The target is a MarR family transcriptional regulator from Eubacterium, possibly a single domain of the protein.

Target sequence: MENRRIIRDMHCVSNKLSRQLDNLLSTQGITHMQFAILSFITRSTNDGKDVFQKNLEISFDIRPSSVSSILSLMEEKKLIKRVSVKNDARLRKIILTKEGSKKYDDVHAKVIMFENKIKSLFSDDEIKVFFNVLDKLYDYTEE

Starting nanobody, numbered sequentially along the chain: DVQLVESGGGLVQPGGSLRLSCAASESTFSKYIMAWYRQGPGEQRELVAVIPVLGSAGYADSVKGRFTISRDNAKNMVYLLMSNLRPEDTAVYYCNRLYYEPWGQGTQVTVSS

Predicted complex (target, then binder):
């Protein structure tokens, strides 16, 4: 390699890995955004927090109509349901169904093994160096 | 209290089978993805299989089709059924909650003719 570029090479690798992850998720019948929402609800529920559509809009930086469309498809697939909150007919919390929790666990196990396969290309020392480098980039970009 | 007790290892011939067991405390087990790892001679510890609270297990490519992880949530037990064992499966096997650092003593599996 005569000339290596940090931004260009990271972008290229990230895109290729993202396509592989999207293919994996597609075989499981869900999109990346649907998986991300399942993950968000699972983490929030484990922390004892209710999830509302507004939380998803803010966390994923997407428009209310887009979130509403995604949630409608997920409800049609019986992965989530929207439940009215007592004393506020317009406020609906979002919960995972039993089927949604099982679907998340099934897909999450496969994503874990996908991540582990990537990690197995490297020694533990190489992985530590890699994440140290990423941490420096995060610090640089968040200022 | 975090306690992990692995058992069921031993010496087995190539092609043989073993069933490993892992007893875990309620706090280590009940809400967590449980995993089996292994560490061969001179090698780094590697993830072998995972099993979520609900849903299907995940496996490393090197053991797919030969190993089966399962869990008994009522007894806080995790199992690893190993079939068609090969010399390269020789390792100390560890059970743990996924990505958790305290380790048990493990159980030795040796596949040798």
């Amino acid at each position: 390699m005569e000339n290596r570029r940090i931004i260009r090479d990271m972008h290229c690798v990230s895109n290729k890995l993202s396509r592989q992850l999207d293919n994996l998720l597609s075989t499981q019948g869900i999109t990346h955004m649907q998986f991300a929402i399942l993950s968000f609800i699972t983490r929030s529920t484990n922390d004892g927090k209710d999830v509302f559509q507004k939380n998803l809009e803010i966390s994923f930086d997407i428009r209310p109509s887009s979130v509403s469309s995604i949630l409608s498809l997920m409800e049609e697939k019986k992965l989530i349901k929207r439940v009215s909150v007592k004393n506020d007919a317009r406020l609906r919390k979002i919960i995972l169904t039993k089927e949604g929790s099982k679907k998340y666990d099934d897909v999450h196990a496969k994503v874990i093994m996908f991540e582990n396969k990537i990690k197995s290309l490297f020694s533990d020392d190489e992985i530590k160096v890699f994440f140290n480098v990423l941490d420096k980039l995060y610090d640089y970009t968040e200022e | 209290d975090v306690q992990l007790v692995e058992s069921g290892g031993g010496l087995v011939q190539p092609g043989g089978s073993l069933r490993l067991s892992c007893a875990a405390s309620e706090s280590t087990f009940s809400k967590y993805i449980m995993a089996w790892y292994r560490q061969g001679p001179g090698e780094q510890r590697e993830l072998v299989a995972v099993i979520p609270v609900l849903g299907s297990a995940g496996y490393a490519d090197s053991v797919k089709g030969r190993f089966t992880i399962s869990r008994d949530n009522a007894k806080n037990m995790v199992y690893l059924l190993m079939s068609n064992l090969r010399p390269e499966d020789t390792a100390v096997y560890y059970c743990n909650r996924l990505y958790y650092e305290p380790w048990g003593q493990g159980t030795q599996v040796t596949v040798s003719s």

All structures and binding outcomes described here are computational predictions, and none has been measured experimentally.

## Positions 53 and 58

The first variant puts methionine in place of Val53 and leucine in place of Gly58, both in the binder's CDR2 loop. Val53 only grazes the target's Asp105, and Gly58 lies lightly against its Ala109 and Met113. The pair leaves the nanobody a far weaker predicted binder, with no reliable bound arrangement. Added bulk may crowd the target's helical surface, although neither replacement can be blamed individually.

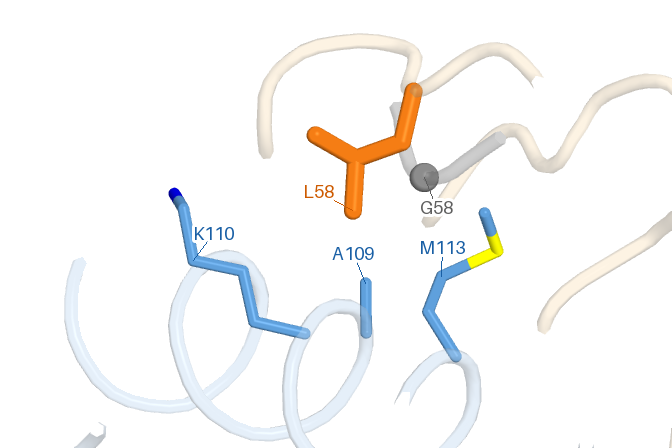
Leucine in place of Gly58 near the target's Ala109, Lys110 and Met113, with the old side chain in gray, the new one in orange and target residues in blue. Each close-up shows one of several predicted models, with close polar atoms joined by dashes; the text follows the consensus of the predictions, so the two can differ.

## Position 57

Threonine is introduced in place of Ala57, a CDR2 residue in marginal contact with the target's Ala109. This variant is predicted to bind much less tightly than the starting design, which remains the current lead. No dependable pose emerges, and the alanine's slight contact does not explain so large a loss.

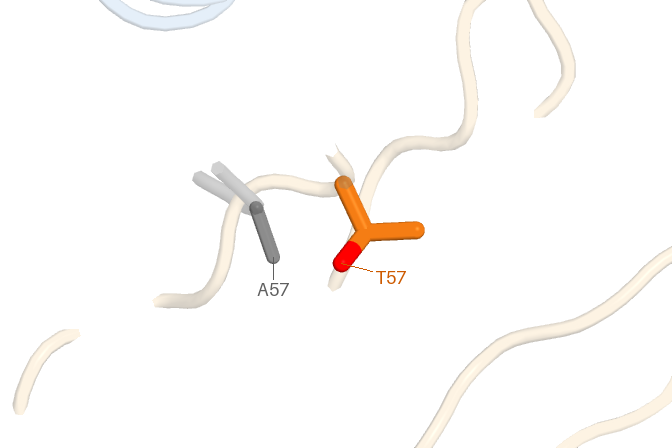
Threonine in place of Ala57, with no target residue near enough to be drawn.

## Positions 56 and 58

This variant has glycine in place of Ser56 and alanine in place of Gly58. The serine hydrogen-bonds to the target's Asp106, including through its backbone, while Gly58 just reaches the target's Ala109 and Met113. In the prediction, the variant looks like a better binder than the current lead, and both replacements are carried forward.

Gly56 gives up those hydrogen bonds and only brushes the target's Lys102, Asp106 and Ala109, whereas Ala58 packs against its Ala109, Lys110 and Met113. A methyl group plausibly fills a shallow space, and glycine may let the loop settle closer, but their contributions cannot be separated.

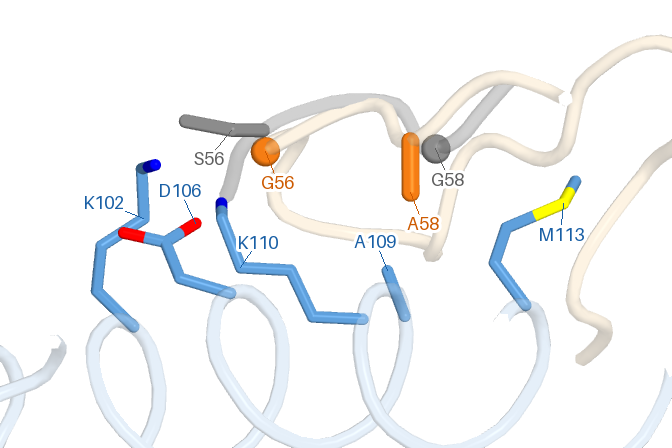
Glycine in place of Ser56 and alanine in place of Gly58, with the target's Lys102, Asp106, Ala109, Lys110 and Met113.

## Position 33

In CDR1, lysine stands in place of Ile33, which lightly touches the target's His108 and Ile112. When it is introduced into the current lead, predicted binding declines sharply, and the nanobody can no longer be placed with confidence. A likely reason is that a charged side chain is costly to bury beside the target's nonpolar Ile112.

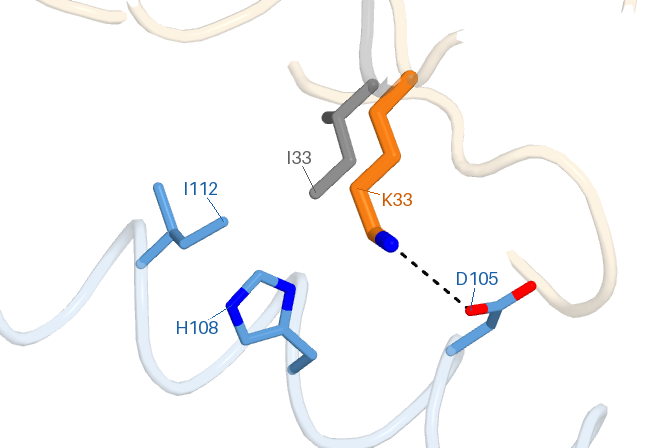
Lysine in place of Ile33, with the target's Asp105, His108 and Ile112.

## Position 50

The binder's Val50 rests against the target's Ala109 and Met113. With isoleucine in place of this CDR2 valine, modelled binding gets worse. Ile50 keeps those contacts and also reaches the target's Ile112, so lost packing does not account for the result. The extra carbon may slightly overfill a space that valine already fits.

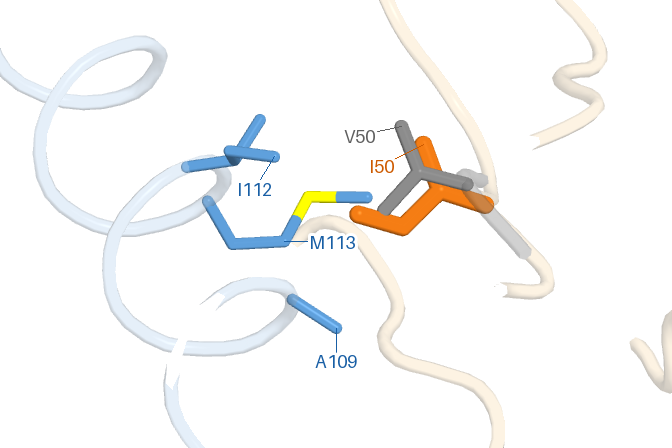
Isoleucine in place of Val50, with the target's Ala109, Ile112 and Met113.

## Positions 50 and 57

Threonine in place of Val50 is combined with proline in place of Ala57. The valine packs against the target's Ala109 and Met113, and the alanine skims its Lys110. These replacements leave a much weaker predicted binder that lacks a credible pose. Threonine brings a hydroxyl into a nonpolar contact and proline constrains the backbone, so either could be responsible.

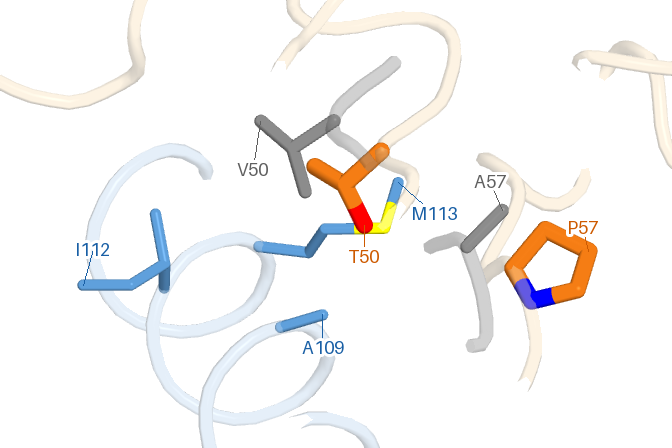
Threonine in place of Val50 and proline in place of Ala57, with the target's Ala109, Ile112 and Met113.

## Positions 55 and 58

Next come proline in place of Gly55 and threonine in place of Ala58. The CDR2 glycine lies loosely beside the target's Lys102, Asp105 and Asp106, and the alanine sits against its Ala109, Lys110 and Met113. The variant is expected to bind far less tightly than the current lead, and no trustworthy complex is obtained. Proline may forbid a turn that glycine allows, or the branched threonine may not fit where alanine does.

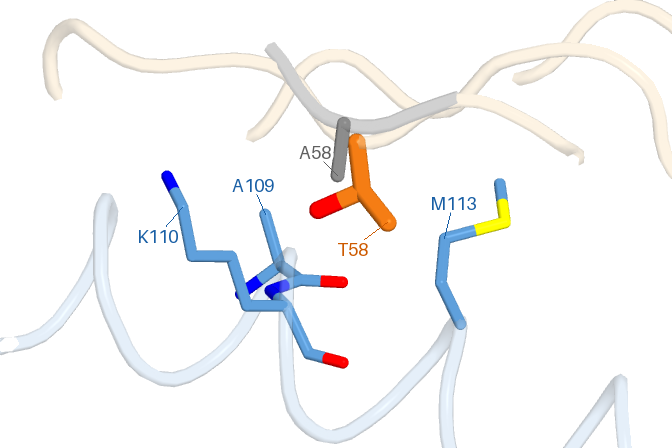
Threonine in place of Ala58, laid onto the earlier design's pose, with the target's Ala109, Lys110 and Met113.

## Positions 54 and 58

Here glutamate is in place of Leu54 and leucine in place of Ala58. Leu54, in CDR2, packs against the target's Ser101 and Asp105 and makes a backbone hydrogen bond to the latter, while Ala58 meets its Ala109, Lys110 and Met113. The variant looks like a far worse binder in the prediction, with no settled pose. Glutamate could be repelled by the target's Asp105, and leucine, present at position 58 in an earlier poor variant too, may be too large.

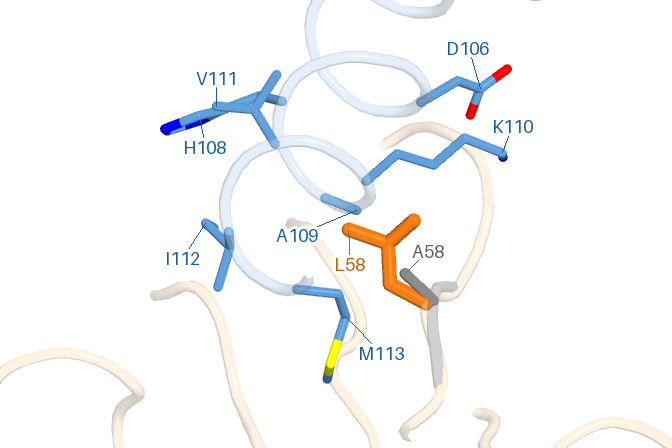
Leucine in place of Ala58, laid onto the earlier design's pose, among target residues including Ala109, Lys110 and Met113.

## Positions 54 and 59

Proline in place of Leu54 is paired with phenylalanine in place of Tyr59. The leucine engages the target's Ser101 and Asp105, whereas the tyrosine, also in CDR2, hardly touches its Met113. When both enter the current lead, computed binding falls steeply.

Phe59 remains peripheral, but Pro54 makes no stable contact. The binder's Pro52 also stops packing on the target's Asp105, although its Ile33 gains packing on the target's Ile112. The new proline is the likelier cause, since it lacks both leucine's reach and a backbone NH to donate a hydrogen bond.

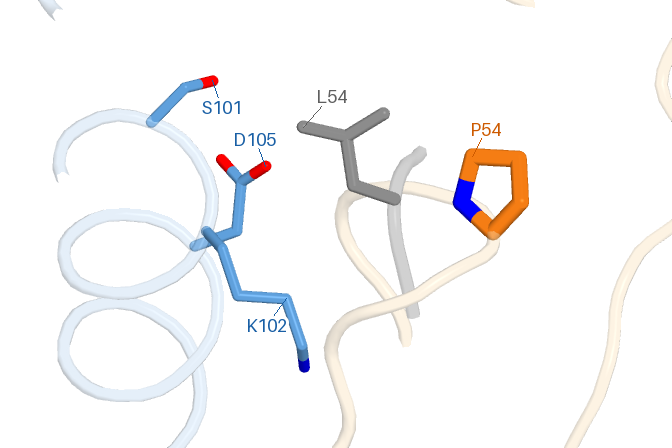
Proline in place of Leu54, with the target's Ser101, Lys102 and Asp105.

## Position 56

The binder's Gly56 makes faint contact with the target's Lys102, Asp106 and Ala109. With aspartate in place of this glycine, predicted binding gets worse. Asp56 forms a salt bridge with the target's Lys102 and a backbone hydrogen bond to its Asp106, but also brings its own negative charge close to that aspartate. The repulsion, perhaps with lost flexibility, appears to outweigh the new bonds.

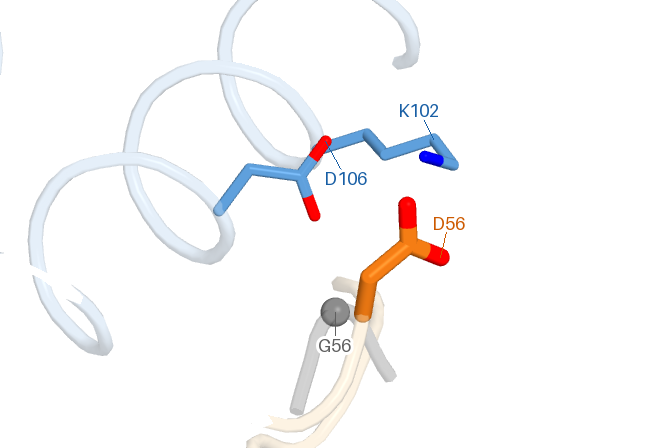
Aspartate in place of Gly56, with the target's Lys102 and Asp106.

## Positions 54 and 56

This variant carries phenylalanine in place of Leu54, which contacts the target's Ser101 and Asp105, and alanine in place of Gly56, which grazes its Lys102, Asp106 and Ala109. The two leave the nanobody a markedly weaker binder in the model.

Phe54 retains the packing and backbone hydrogen bond with the target's Asp105 but no longer packs on its Ser101. Ala56 gains a backbone hydrogen bond to the target's Asp106, while the binder's Ala58 loses its packing on the target's Met113. One or both larger side chains may shift the loop out of its close fit.

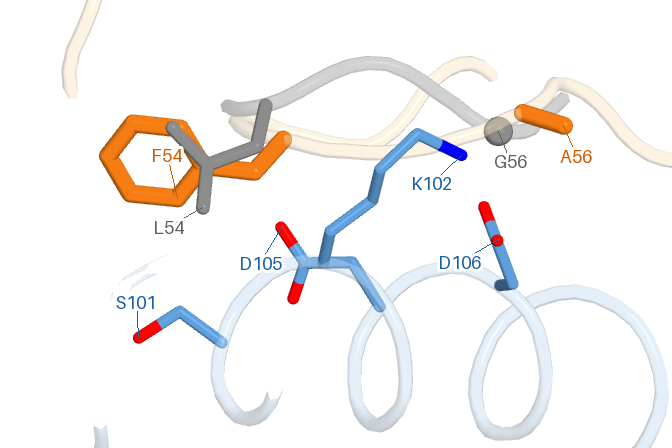
Phenylalanine in place of Leu54 and alanine in place of Gly56, with the target's Ser101, Lys102, Asp105 and Asp106.

## Position 53

Lysine is introduced in place of Val53, which has only a glancing contact with the target's Asp105. The variant is predicted to bind more tightly than the current lead, and the lysine is carried forward. Its backbone hydrogen-bonds to the target's Asp105, and the binder's Ile33 now packs against the target's Ile112. A positive charge may suit this acidic neighborhood, but no salt bridge appears, so the gain could equally reflect a better-seated loop.

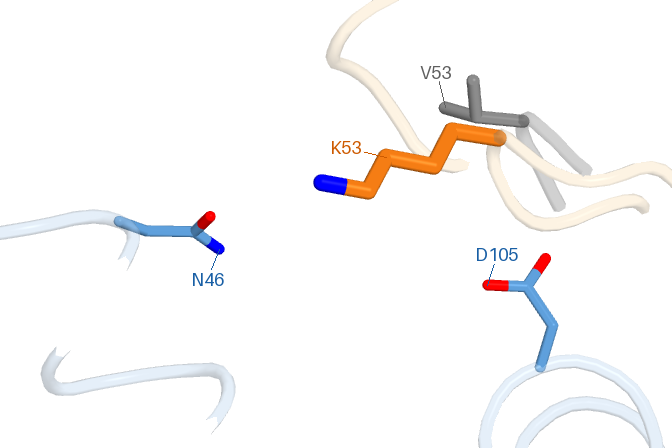
Lysine in place of Val53, with the target's Asn46 and Asp105.

## Position 59

Serine stands in place of Tyr59, a binder residue that scarcely reaches the target's Met113. In the prediction, this looks like neither a better nor a worse binder, and the current lead keeps its tyrosine. Ser59 makes the same marginal contact, which suggests that the aromatic ring contributes little to the interface.

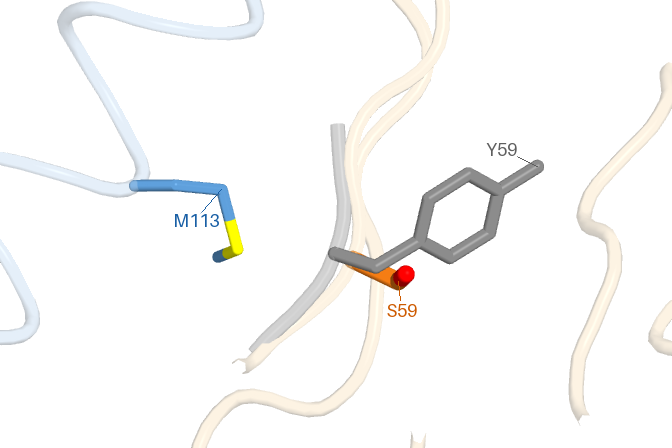
Serine in place of Tyr59, with the target's Met113.

## Positions 54 and 99

Aspartate in place of Leu54 accompanies glycine in place of Tyr99. Leu54 now packs against the target's Ser101, Lys102 and Asp105, with backbone hydrogen bonds to the last two, while Tyr99 in CDR3 brushes its Ile112 and Lys119. When the pair is introduced, modelled binding declines.

Asp54 keeps the backbone bond to the target's Asp105 but loses the packing and puts like charges together, and Gly99 has no lasting contact. The binder's Lys53 exchanges its backbone bond to that same target aspartate for a salt bridge, and its Val50 stops packing on the target's Ile112. New hydrogen bonds, from the binder's Gln44 and Gly56 to the target's Asp124 and Asp106 respectively, do not compensate. Repulsion and lost packing at position 54 are plausible causes, though removing the tyrosine may contribute.

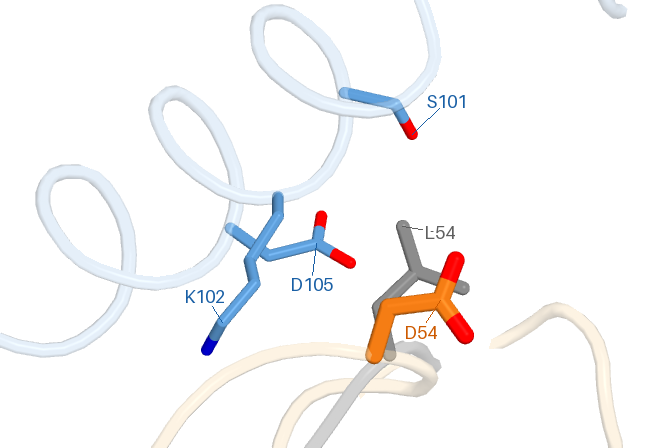
Aspartate in place of Leu54, with the target's Ser101, Lys102 and Asp105.

## Positions 52 and 57

This variant has alanine in place of Pro52 and threonine in place of Ala57. The CDR2 proline packs against the target's Asp105 and Ala109, and Ala57 lies lightly against its Ala109 and Lys110. Predicted binding gets better, and both replacements enter the current lead.

Ala52 packs only on the target's Asp105, Thr57 stays marginal, and the binder's Val50 loses its packing on the target's Ile112 and Met113, so the contacts do not explain the gain. Removing proline may relax the loop. Since the same threonine fared very poorly in the starting design, its effect evidently depends on the surrounding residues.

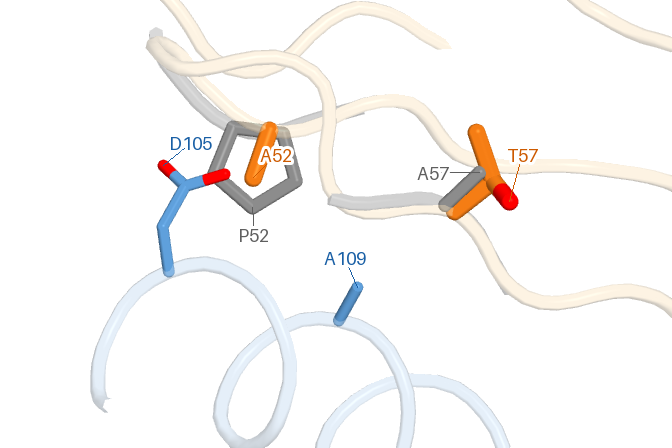
Alanine in place of Pro52 and threonine in place of Ala57, with the target's Asp105 and Ala109.

## Positions 56 and 58 revisited

Tyrosine in place of Gly56 is combined with methionine in place of Ala58. The glycine's backbone now hydrogen-bonds to the target's Asp105, and the alanine packs against its Ala109, Lys110 and Met113. The replacements leave a far weaker predicted binder with no convincing pose. Large side chains probably cannot be accommodated this close to the helix, although neither is tested alone.

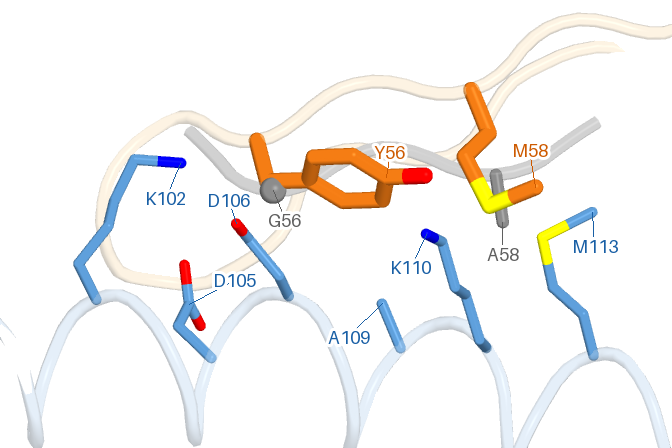
Tyrosine in place of Gly56 and methionine in place of Ala58, with the target's Lys102, Asp105, Asp106, Ala109, Lys110 and Met113.

## What the predictions favor

The best design overall differs from the start by Ala52, Lys53, Gly56, Thr57 and Ala58, all in CDR2. It is predicted to bind far better, with a confidently modelled interface.

Final sequence: DVQLVESGGGLVQPGGSLRLSCAASESTFSKYIMAWYRQGPGEQRELVAVIAKLGGTAYADSVKGRFTISRDNAKNMVYLLMSNLRPEDTAVYYCNRLYYEPWGQGTQVTVSS

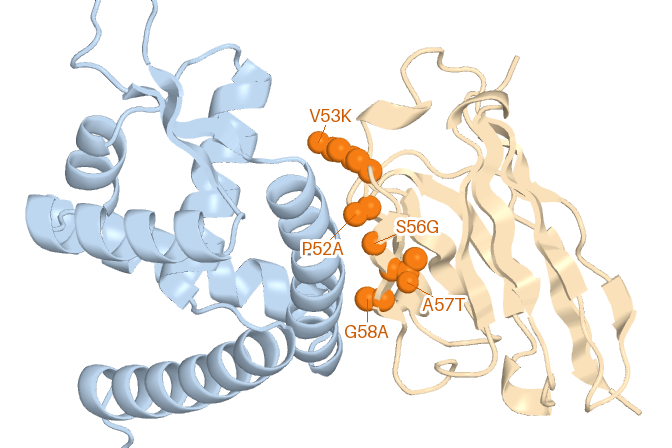
The final complex, with the target in pale blue, the binder in pale orange and side chains that differ from the start as orange spheres.

The predictions favor a compact CDR2 lying close along the target's helical surface. The target's Asp105 is the polar anchor, hydrogen-bonding to the backbone of the binder's Lys53, Leu54, Gly55 and Gly56 and packing against its Ala52. Lysine is preferred to valine at position 53, glycine appears to suit positions 55 and 56, and leucine at 54 supplies packing on the target's Ser101, Lys102 and Asp105.

Farther along, the target favors nonpolar partners of the right size. The binder's Val50 meets the target's Ala109, and its Ala58 fits against the target's Ala109, Lys110 and Met113. The binder's Ile33 and CDR3 Leu98 cover the target's Ile112. Two untested framework residues complete the interface, Leu47 against the target's Met113 and Asn116, and Asp61 in a salt bridge with its Lys117. Binder position 59 seems tolerant, and position 57 depends on context.

The predictions argue against lysine at binder position 33, extra bulk at 50 and negative charge near the target's Asp105 and Asp106. On the weaker evidence of paired replacements, they also disfavor proline at 54, 55 or 57 and anything larger than alanine at 58. Against this target, a close-fitting loop appears to matter more than additional contacts.